Target, the HopJ type III effector protein: MAQSLLAQLKDGSAKFADVLAFIEARYQHTPTAFQNGTQLNAATENQGSAKVFSFAKIEGLNAENTLSLFAEHYASVLATPEATDHQNIRQFMQNGWDGIKFEGDALTAR

Starting antibody Fv, with heavy chain (HC) and light chain (LC) each numbered sequentially: VH: EVQLVESGGVLVKPGGSLKLSCAASGFTFDDYWMSWVRQTPEKRLEWVATITSFGDYTYYTDDVKGRFTVSRDNARNNLFLQMSHLRSEDTGIYYCSRNMFPYRPGFWGRGTTLTVSS VL: DIQMTQSPTSLSVSVGETVTITCRISENAKNYLAWYQQKEGKSPQLLVYAASKLADGVPSRFSGSGSGTQYSLKINSLQSEDFGNYYCQHHTIGSSTFGGGTKVEIK

Co-folded model of the target and the binder:
């Protein structure tokens, strides 16, 4: 259940490491390539983002709650709208789910 | 039945202050970014301000920075625009709008009219 | 610094005609572009988002197209309820710019 994790992200008590730990406790991760708008991610790249997007899809989260899972990294993007770091966050903000295409299942239930 | 109802627009002298309100209903208010957009008497649309879902970040057009403050009360489903140092060029119809990622344009309220005139 | 030029400023047309409105942007808008219709005395209503996607409930006679720095709204076989003002809009994170508007009126 993602509701308690989202509440901790809202009040600032959860960090990105806590999000990854929450997902890893419930799902087995298989490194998976995916496209996110113009950001191409090999199976050896950006697998934290692969976990977040896969988890959010499984849980049926809306775009804002999905972005909240990036925790302090989402906050960094919001504070620096002209920067070019965190491209997986910025690309999802631009394209939403329409820009996401996975080459396989990154998460399977434990 | 998404509804956005703006209020508070009146005639104000230059240099004055005013707070606009927008009451939201029919959707989960704190899932959405909210914006203020104004329409001039010449019918131009001008973005004014945007606030994130939780109110953590605000963004303003350059023209209003330092004069306008956008805020929200998620417990009561209200969006606000506090305006000060009003100028005649601030005259217009002020709309609140519900925005979504990915930059999906949103639902607009009915507007409230502000006139700044001596 | 973003310049948006919407053309034409006005059109005088008859029911049944096809209308094209163009929006040029000083930088690549990356299809983050919307079109709105505003009828007299009403607030703007979304027609098209993401350059080419029709909003729910919008008649299929409306279509959006374009990429990069130039985008268009097309109204096939204009109906009497289509008269009004049309605006394009480009978004960035927490910011947006509108075109100057196009008035579509009865000839």
């Amino acid at each position: 259940m993602a509701q308690s994790l989202l509440a901790q992200l809202k009040d600032g008590s959860a960090k990105f490491a806590d999000v990854l730990a929450f997902i890893e406790a419930r799902y087995q991760h298989t490194p998976t390539a995916f496209q996110n708008g113009t950001q191409l991610n090999a199976a050896t790249e950006n697998q934290g983002s692969a976990k977040v997007f896969s988890f959010a899809k499984i849980e049926g989260l809306n775009a804002e709650n999905t972005l909240s899972l990036f925790a302090e990294h989402y906050a960094s993007v919001l504070a620096t709208p002209e920067a070019t770091d965190h491209q997986n966050i910025r690309q999802f903000m631009q394209n939403g789910w329409d820009g996401i295409k996975f080459e396989g299942d990154a998460l399977t239930a434990r | 039945e998404v509804q956005l109802v703006e209020s508070g627009g009146v005639l104000v002298k230059p240099g004055g202050s005013l707070k606009l309100s927008c009451a939201a209903s029919g959707f989960t208010f704190d899932d959405y970014w909210m914006s203020w957009v104004r329409q001039t008497p010449e019918k131009r649309l001008e973005w004014v301000a945007t606030i994130t879902s939780f109110g953590d970040y605000t963004y303003y057009t350059d023209d209003v920075k330092g004069r306008f403050t956008v805020s929200r009360d998620n417990a009561r489903n209200n969006l606000f625009l506090q305006m000060s140092h009003l100028r005649s060029e601030d005259t217009g119809i002020y709309y609140c709008s519900r925005n979504m990622f990915p930059y999906r344009p949103g639902f607009w309220g009915r507007g409230t009219t502000l006139t700044v005139s001596s | 610094d973003i310049q948006m030029t919407q053309s034409p400023t006005s059109l005088s047309v008859s029911v049944g005609e096809t209308v094209t409105i163009t929006c040029r942007i000083s930088e690549n808008a990356k299809n983050y572009l919307a079109w709105y219709q505003q009828k007299e005395g009403k607030s703007p209503q979304l027609l098209v988002y993401a350059a080419s996607k029709l909003a729910d409930g919008v008649p299929s006679r409306f279509s959006g197209s374009g990429s990069g720095t130039q985008y268009s709204l097309k109204i096939n076989s204009l109906q009497s309820e289509d008269f009004g003002n049309y605006y394009c809009q480009h978004h960035t994170i927490g910011s947006s710019t509108f075109g100057g508007g196009t008035k579509v009126e009865i000839k």

All structures and outcomes here are computed predictions, and real binding may differ.

## Trial 1

Problem: What does HC D30N/D31T do to the starting design?

Solution: It ranks far lower. In CDR-H1, D30 has no steady contact, while D31 hydrogen-bonds to target N62. The variant cannot be placed reliably, so losing that bond or the two negative charges is only a possible cause.

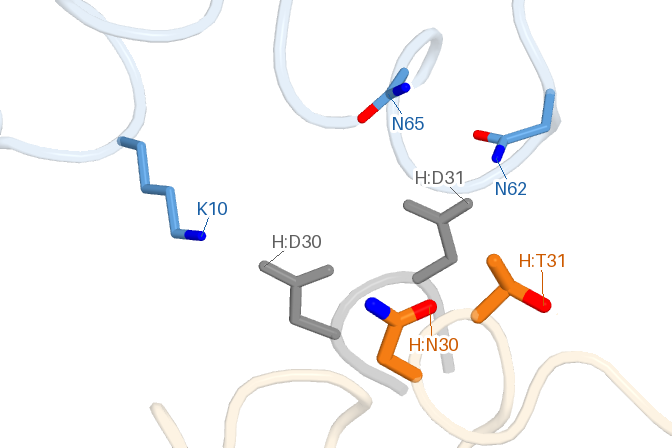
HC D30N/D31T near target K10, N62 and N65, with old side chains gray, new ones orange and target residues blue. In every panel, a dashed line is a polar contact in that particular model; only those that persist from model to model count as bonds in the text.

## Trial 2

Problem: How does HC F101V, in CDR-H3, fare?

Solution: The design ranks far lower. F101 rests against target A63 and M93, and with valine the model finds no convincing complex. This starting interface may depend on the larger side chain.

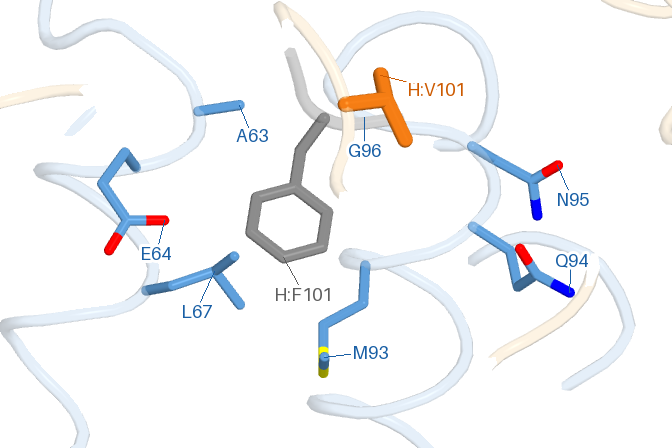
HC F101V beside target A63 and M93.

## Trial 3

Problem: What about HC Y57I/F101Y?

Solution: This pair ranks far lower. Y57, in CDR-H2, lies against target L78 and A79 and hydrogen-bonds to the A75 backbone, a bond isoleucine's side chain cannot make. Y101 adds a hydroxyl to a ring with nonpolar neighbors. With the placement uncertain, either could be responsible.

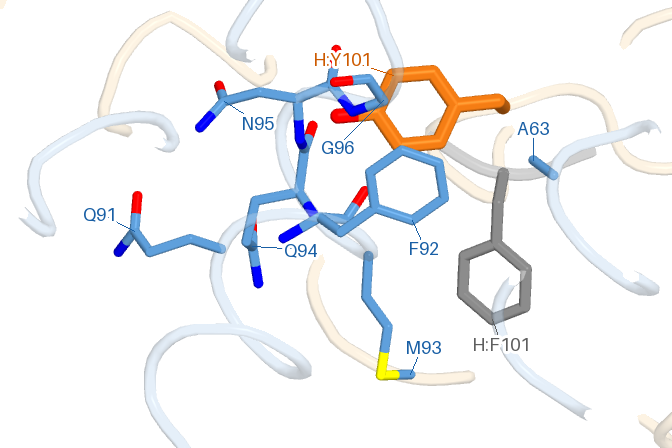
HC F101Y, overlaid on the earlier pose, near target A63 and M93.

## Trial 4

Problem: What follows from LC I93W/G94S, in CDR-L3?

Solution: The variant ranks far higher and becomes the running best. I93 touches target P81 and M93; tryptophan keeps both and adds V77, L78 and Q94. S94 meets P81, where glycine had no steady contact. HC Y103 also trades contact with target Q94 for a hydrogen bond to E64. Broader nonpolar coverage plausibly helps, though the mutations are not tested separately.

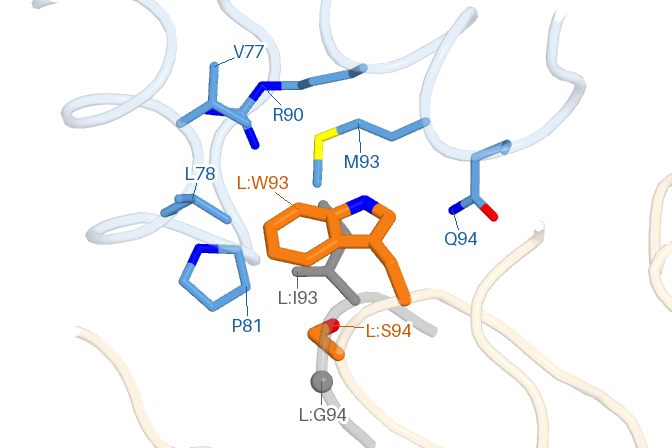
LC I93W/G94S among target V77, L78, P81 and M93.

## Trial 5

Problem: How does HC Y103M with LC W93N compare?

Solution: It ranks far lower than the running best. M103 loses tyrosine's bond to target E64 and its contact with M93. Small, polar N93 hydrogen-bonds to target Q94 but gives up V77, L78 and P81. The new bond apparently cannot offset the combined losses.

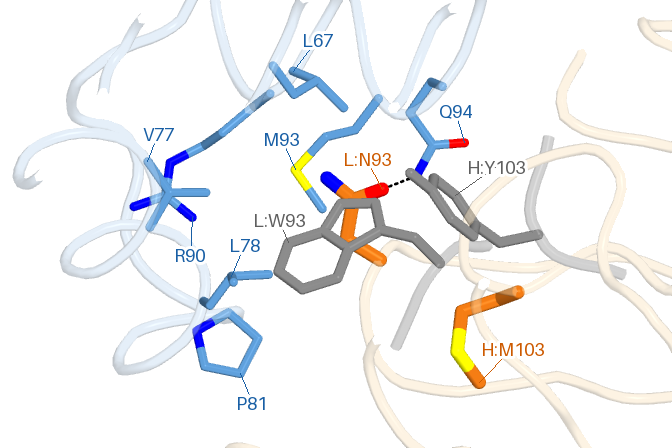
LC W93N and HC Y103M near target L78, P81, M93 and Q94.

## Trial 6

Problem: Where does HC Y57F with LC S94Y land?

Solution: It ranks lower. F57 still covers target L78 and A79 but lacks a hydroxyl for the A75 backbone, while Y94 meets only P81, as serine did. HC Y103 loses its contacts, and LC K53 its salt bridge to target D98, so the cost may be shared.

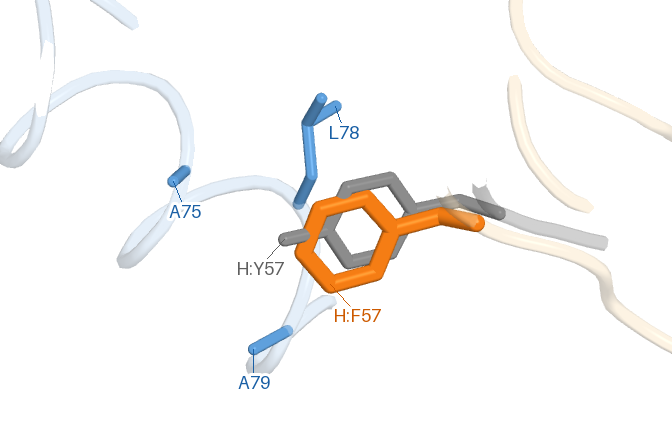
HC Y57F beside target A75, L78 and A79.

## Trial 7

Problem: What is the effect of LC Y32D/W93M?

Solution: The pair ranks far lower. Y32, in CDR-L1, lies against target Q94 and N95, and W93 spans the neighboring nonpolar patch. Neither replacement holds a steady contact, and the antibody shifts position. Removing both rings may leave the LC too little to rest on.

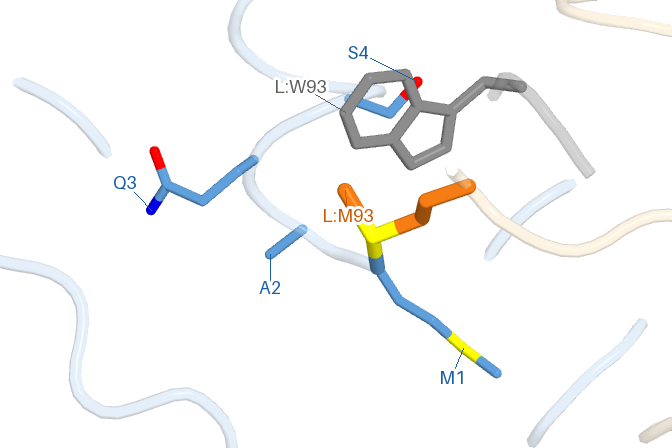
LC W93M, with the old binder overlaid on the new pose, near target M1, A2, Q3 and S4.

## Trial 8

Problem: What happens with HC G55M, in CDR-H2?

Solution: It ranks higher and is carried forward. Glycine has no steady contact, and methionine only grazes target A75. Its neighbors change more: HC T52 meets target L78, HC S53 hydrogen-bonds to E64, and HC F54 exchanges K10 for S68. The benefit may be indirect, with the loop settling differently once flexible glycine is gone.

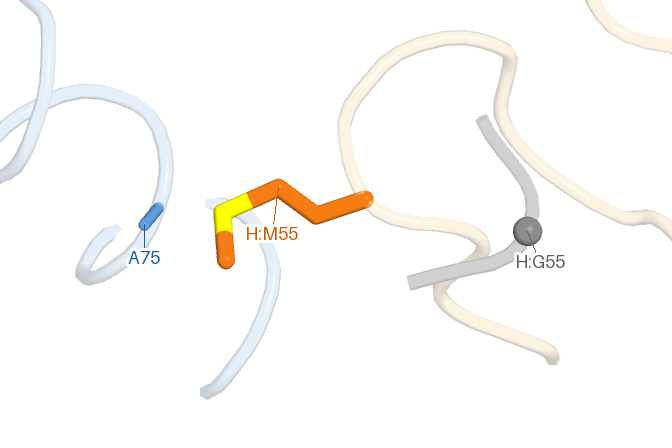
HC G55M near target A75, with the old binder overlaid on the new pose.

## Trial 9

Problem: What does HC F101V do in this background?

Solution: The ranking is about the same, and F101 stays. Phenylalanine here touches target A63, whereas valine touches M93. Compared with trial 2, the mutations adopted since seem to make the interface less dependent on this ring.

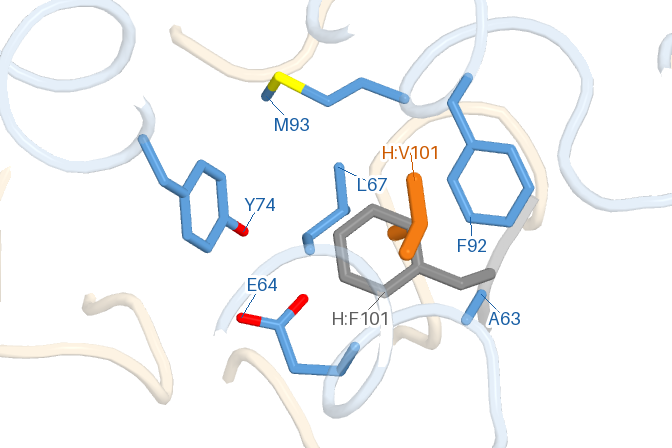
HC F101V near target A63, L67 and M93.

## Trial 10

Problem: How does LC Y32W/S94L perform?

Solution: This variant ranks far lower. W32 only brushes target Q94, against which tyrosine sat, and L94 leaves P81 to graze L78. The antibody shifts, pulling HC F54 off target A71 and Y74. One or both larger side chains may fit poorly.

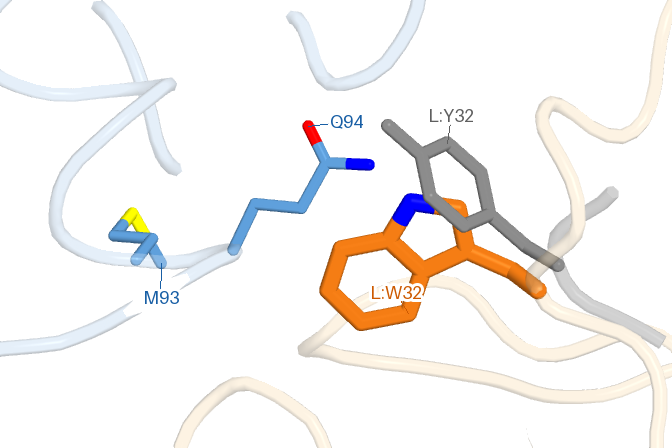
LC Y32W near target M93 and Q94, with the old binder overlaid on the new pose.

## Trial 11

Problem: What comes of LC T92N, in CDR-L3?

Solution: The ranking hardly moves, so T92 remains. Neither small polar residue touches the target steadily, which fits the neutral result.

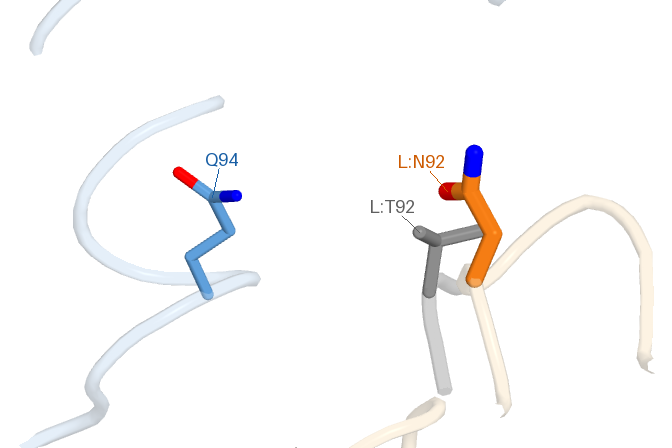
LC T92N near target Q94.

## Trial 12

Problem: What about HC Y103F with LC W93P?

Solution: It ranks about level and is not adopted. P93 keeps target M93 but loses V77, L78 and P81. Meanwhile F103 meets Q94, where tyrosine only grazed M93, and HC F101 gains L67. These gains may compensate; either way, W93 is replaceable in this combination.

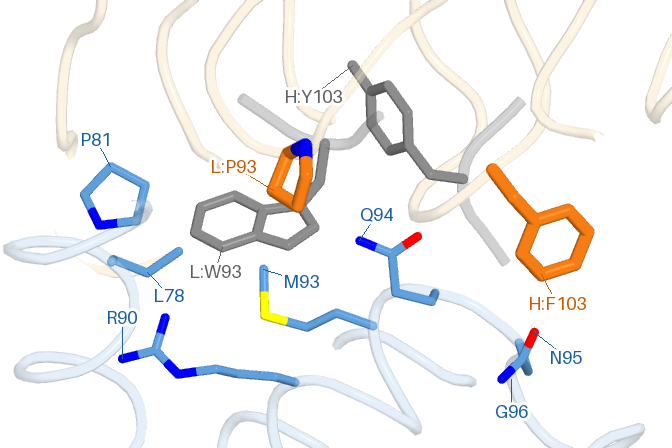
LC W93P and HC Y103F near target L78, P81, M93 and Q94.

## Trial 13

Problem: What does HC Y57W do?

Solution: It ranks lower. Tryptophan keeps target L78 and A79 but loses A75, including the backbone hydrogen bond. As trial 6 also suggests, a ring alone seems not to replace tyrosine's well-placed hydroxyl.

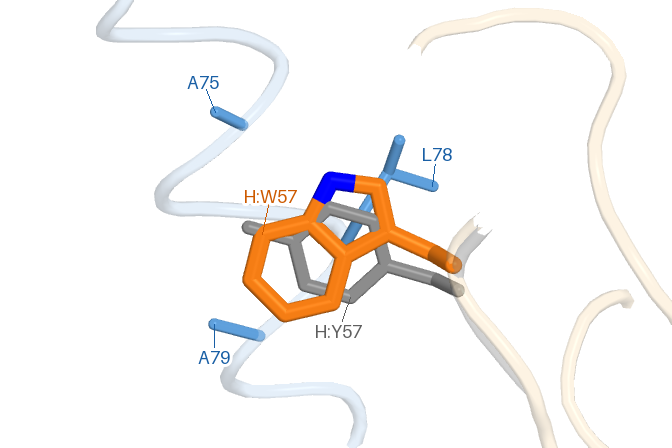
HC Y57W beside target A75, L78 and A79.

## Trial 14

Problem: How does HC Y59F, in CDR-H2, compare?

Solution: The design ranks lower. Y59 hydrogen-bonds to the backbone of target L78, whereas phenylalanine merely rests against that residue. HC Y57 also loses its bond to A75, suggesting that one hydroxyl helps position the whole loop.

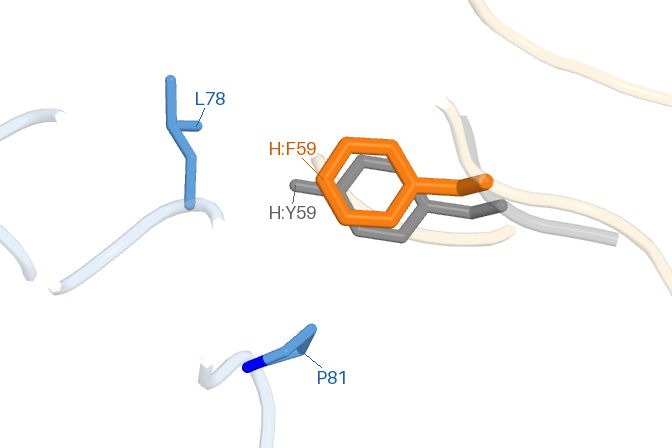
HC Y59F near target L78 and P81.

## Trial 15

Problem: What follows from HC Y103F with LC A51I?

Solution: The pair ranks higher, giving a new running best. F103 sits against target M93, which tyrosine only grazed. LC position 51, in CDR-L2, has no steady contact before or after, but LC N31 gains a hydrogen bond to the target Q94 backbone. Closer nonpolar packing and an indirect LC adjustment could both contribute.

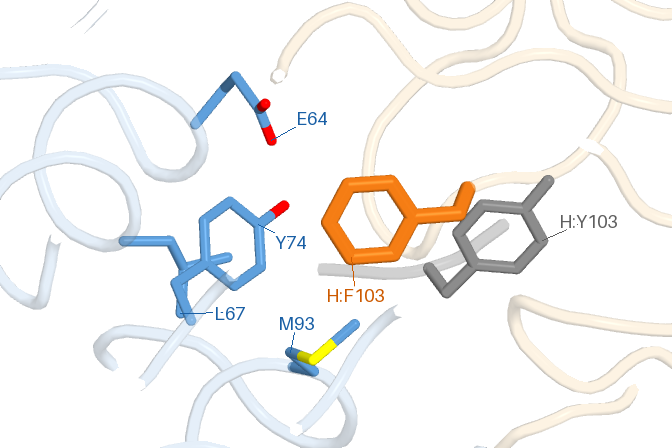
HC Y103F among target E64, L67, Y74 and M93.

## Trial 16

Problem: Where does HC Y57D/F101S land?

Solution: It ranks far lower. Y57 covers target A75, L78 and A79, while F101 covers A63, M93, N95 and G96. No dependable complex emerges, perhaps because short polar side chains suit these largely nonpolar surfaces poorly.

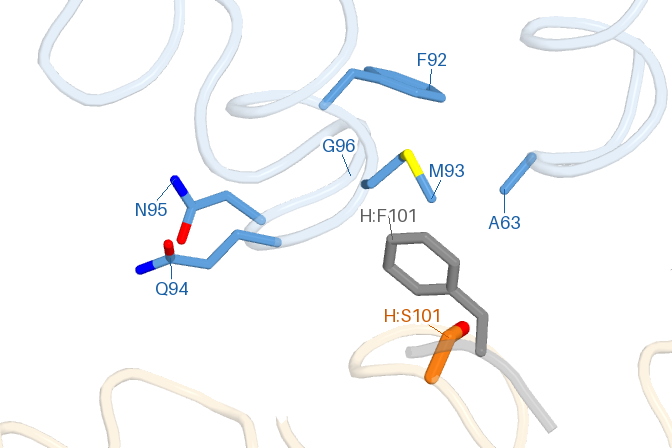
HC F101S, overlaid on the earlier pose, near target A63, M93, N95 and G96.

## Trial 17

Problem: What is the effect of HC F54D/Y57I?

Solution: The variant ranks far lower. F54 nestles among target L9, S68, A71, Y74, A75 and L78, where a charge would probably be unwelcome, and I57 lacks tyrosine's hydroxyl. The placement is unreliable, and the two effects cannot be separated.

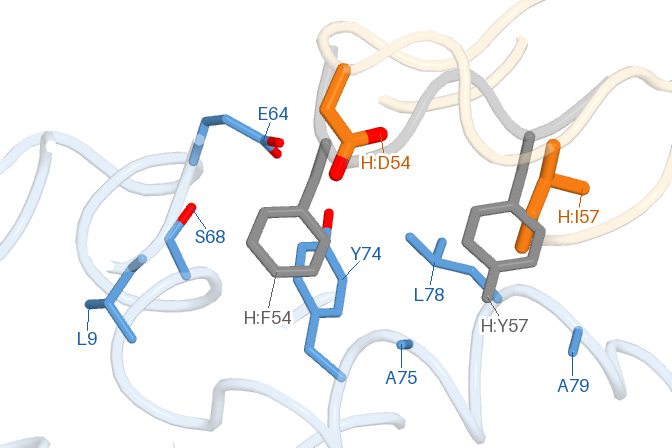
HC F54D/Y57I, overlaid on the earlier pose, near target L9, Y74, A75 and L78.

## What the predictions favor

The best design comes from trial 15 and carries HC G55M/Y103F and LC A51I/I93W/G94S. It ranks far higher than the start, with a confidently predicted interface.

Final sequence: VH: EVQLVESGGVLVKPGGSLKLSCAASGFTFDDYWMSWVRQTPEKRLEWVATITSFMDYTYYTDDVKGRFTVSRDNARNNLFLQMSHLRSEDTGIYYCSRNMFPFRPGFWGRGTTLTVSS VL: DIQMTQSPTSLSVSVGETVTITCRISENAKNYLAWYQQKEGKSPQLLVYAISKLADGVPSRFSGSGSGTQYSLKINSLQSEDFGNYYCQHHTWSSSTFGGGTKVEIK

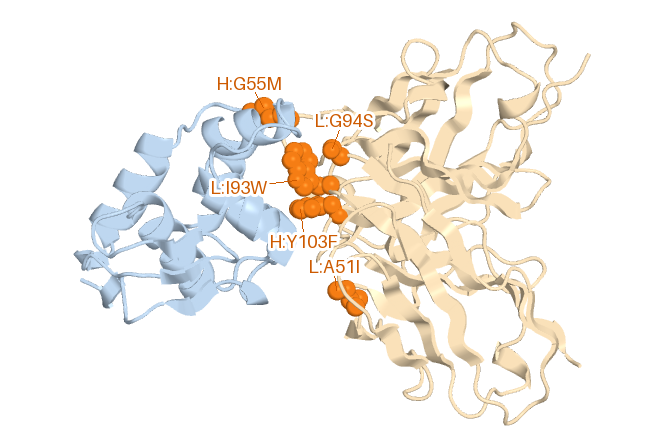
The final complex, with the target pale blue, the binder pale orange and mutated side chains as orange spheres.

The predictions favor nonpolar cover around target L78 and M93, supplied by HC W33, F54, F101 and F103 and LC W93. HC 101 accepts valine in one improved background, and LC 93 accepts proline alongside HC F103. Methionine is preferred to glycine at HC 55.

The clearest preference is for tyrosine at HC 57 and 59, whose hydroxyls reach the backbone of target A75 and L78. Other modelled polar contacts join HC W33 and S53 to target E64, HC D31 to K10, and LC K53 to D98. LC Y32 and S94 rest on target Q94 and P81.

The predictions argue against replacing either CDR-H2 tyrosine, even with another aromatic. On the evidence of paired mutations, they also discourage short polar or charged residues in place of the contacting rings, and enlarging LC 32 and 94 together.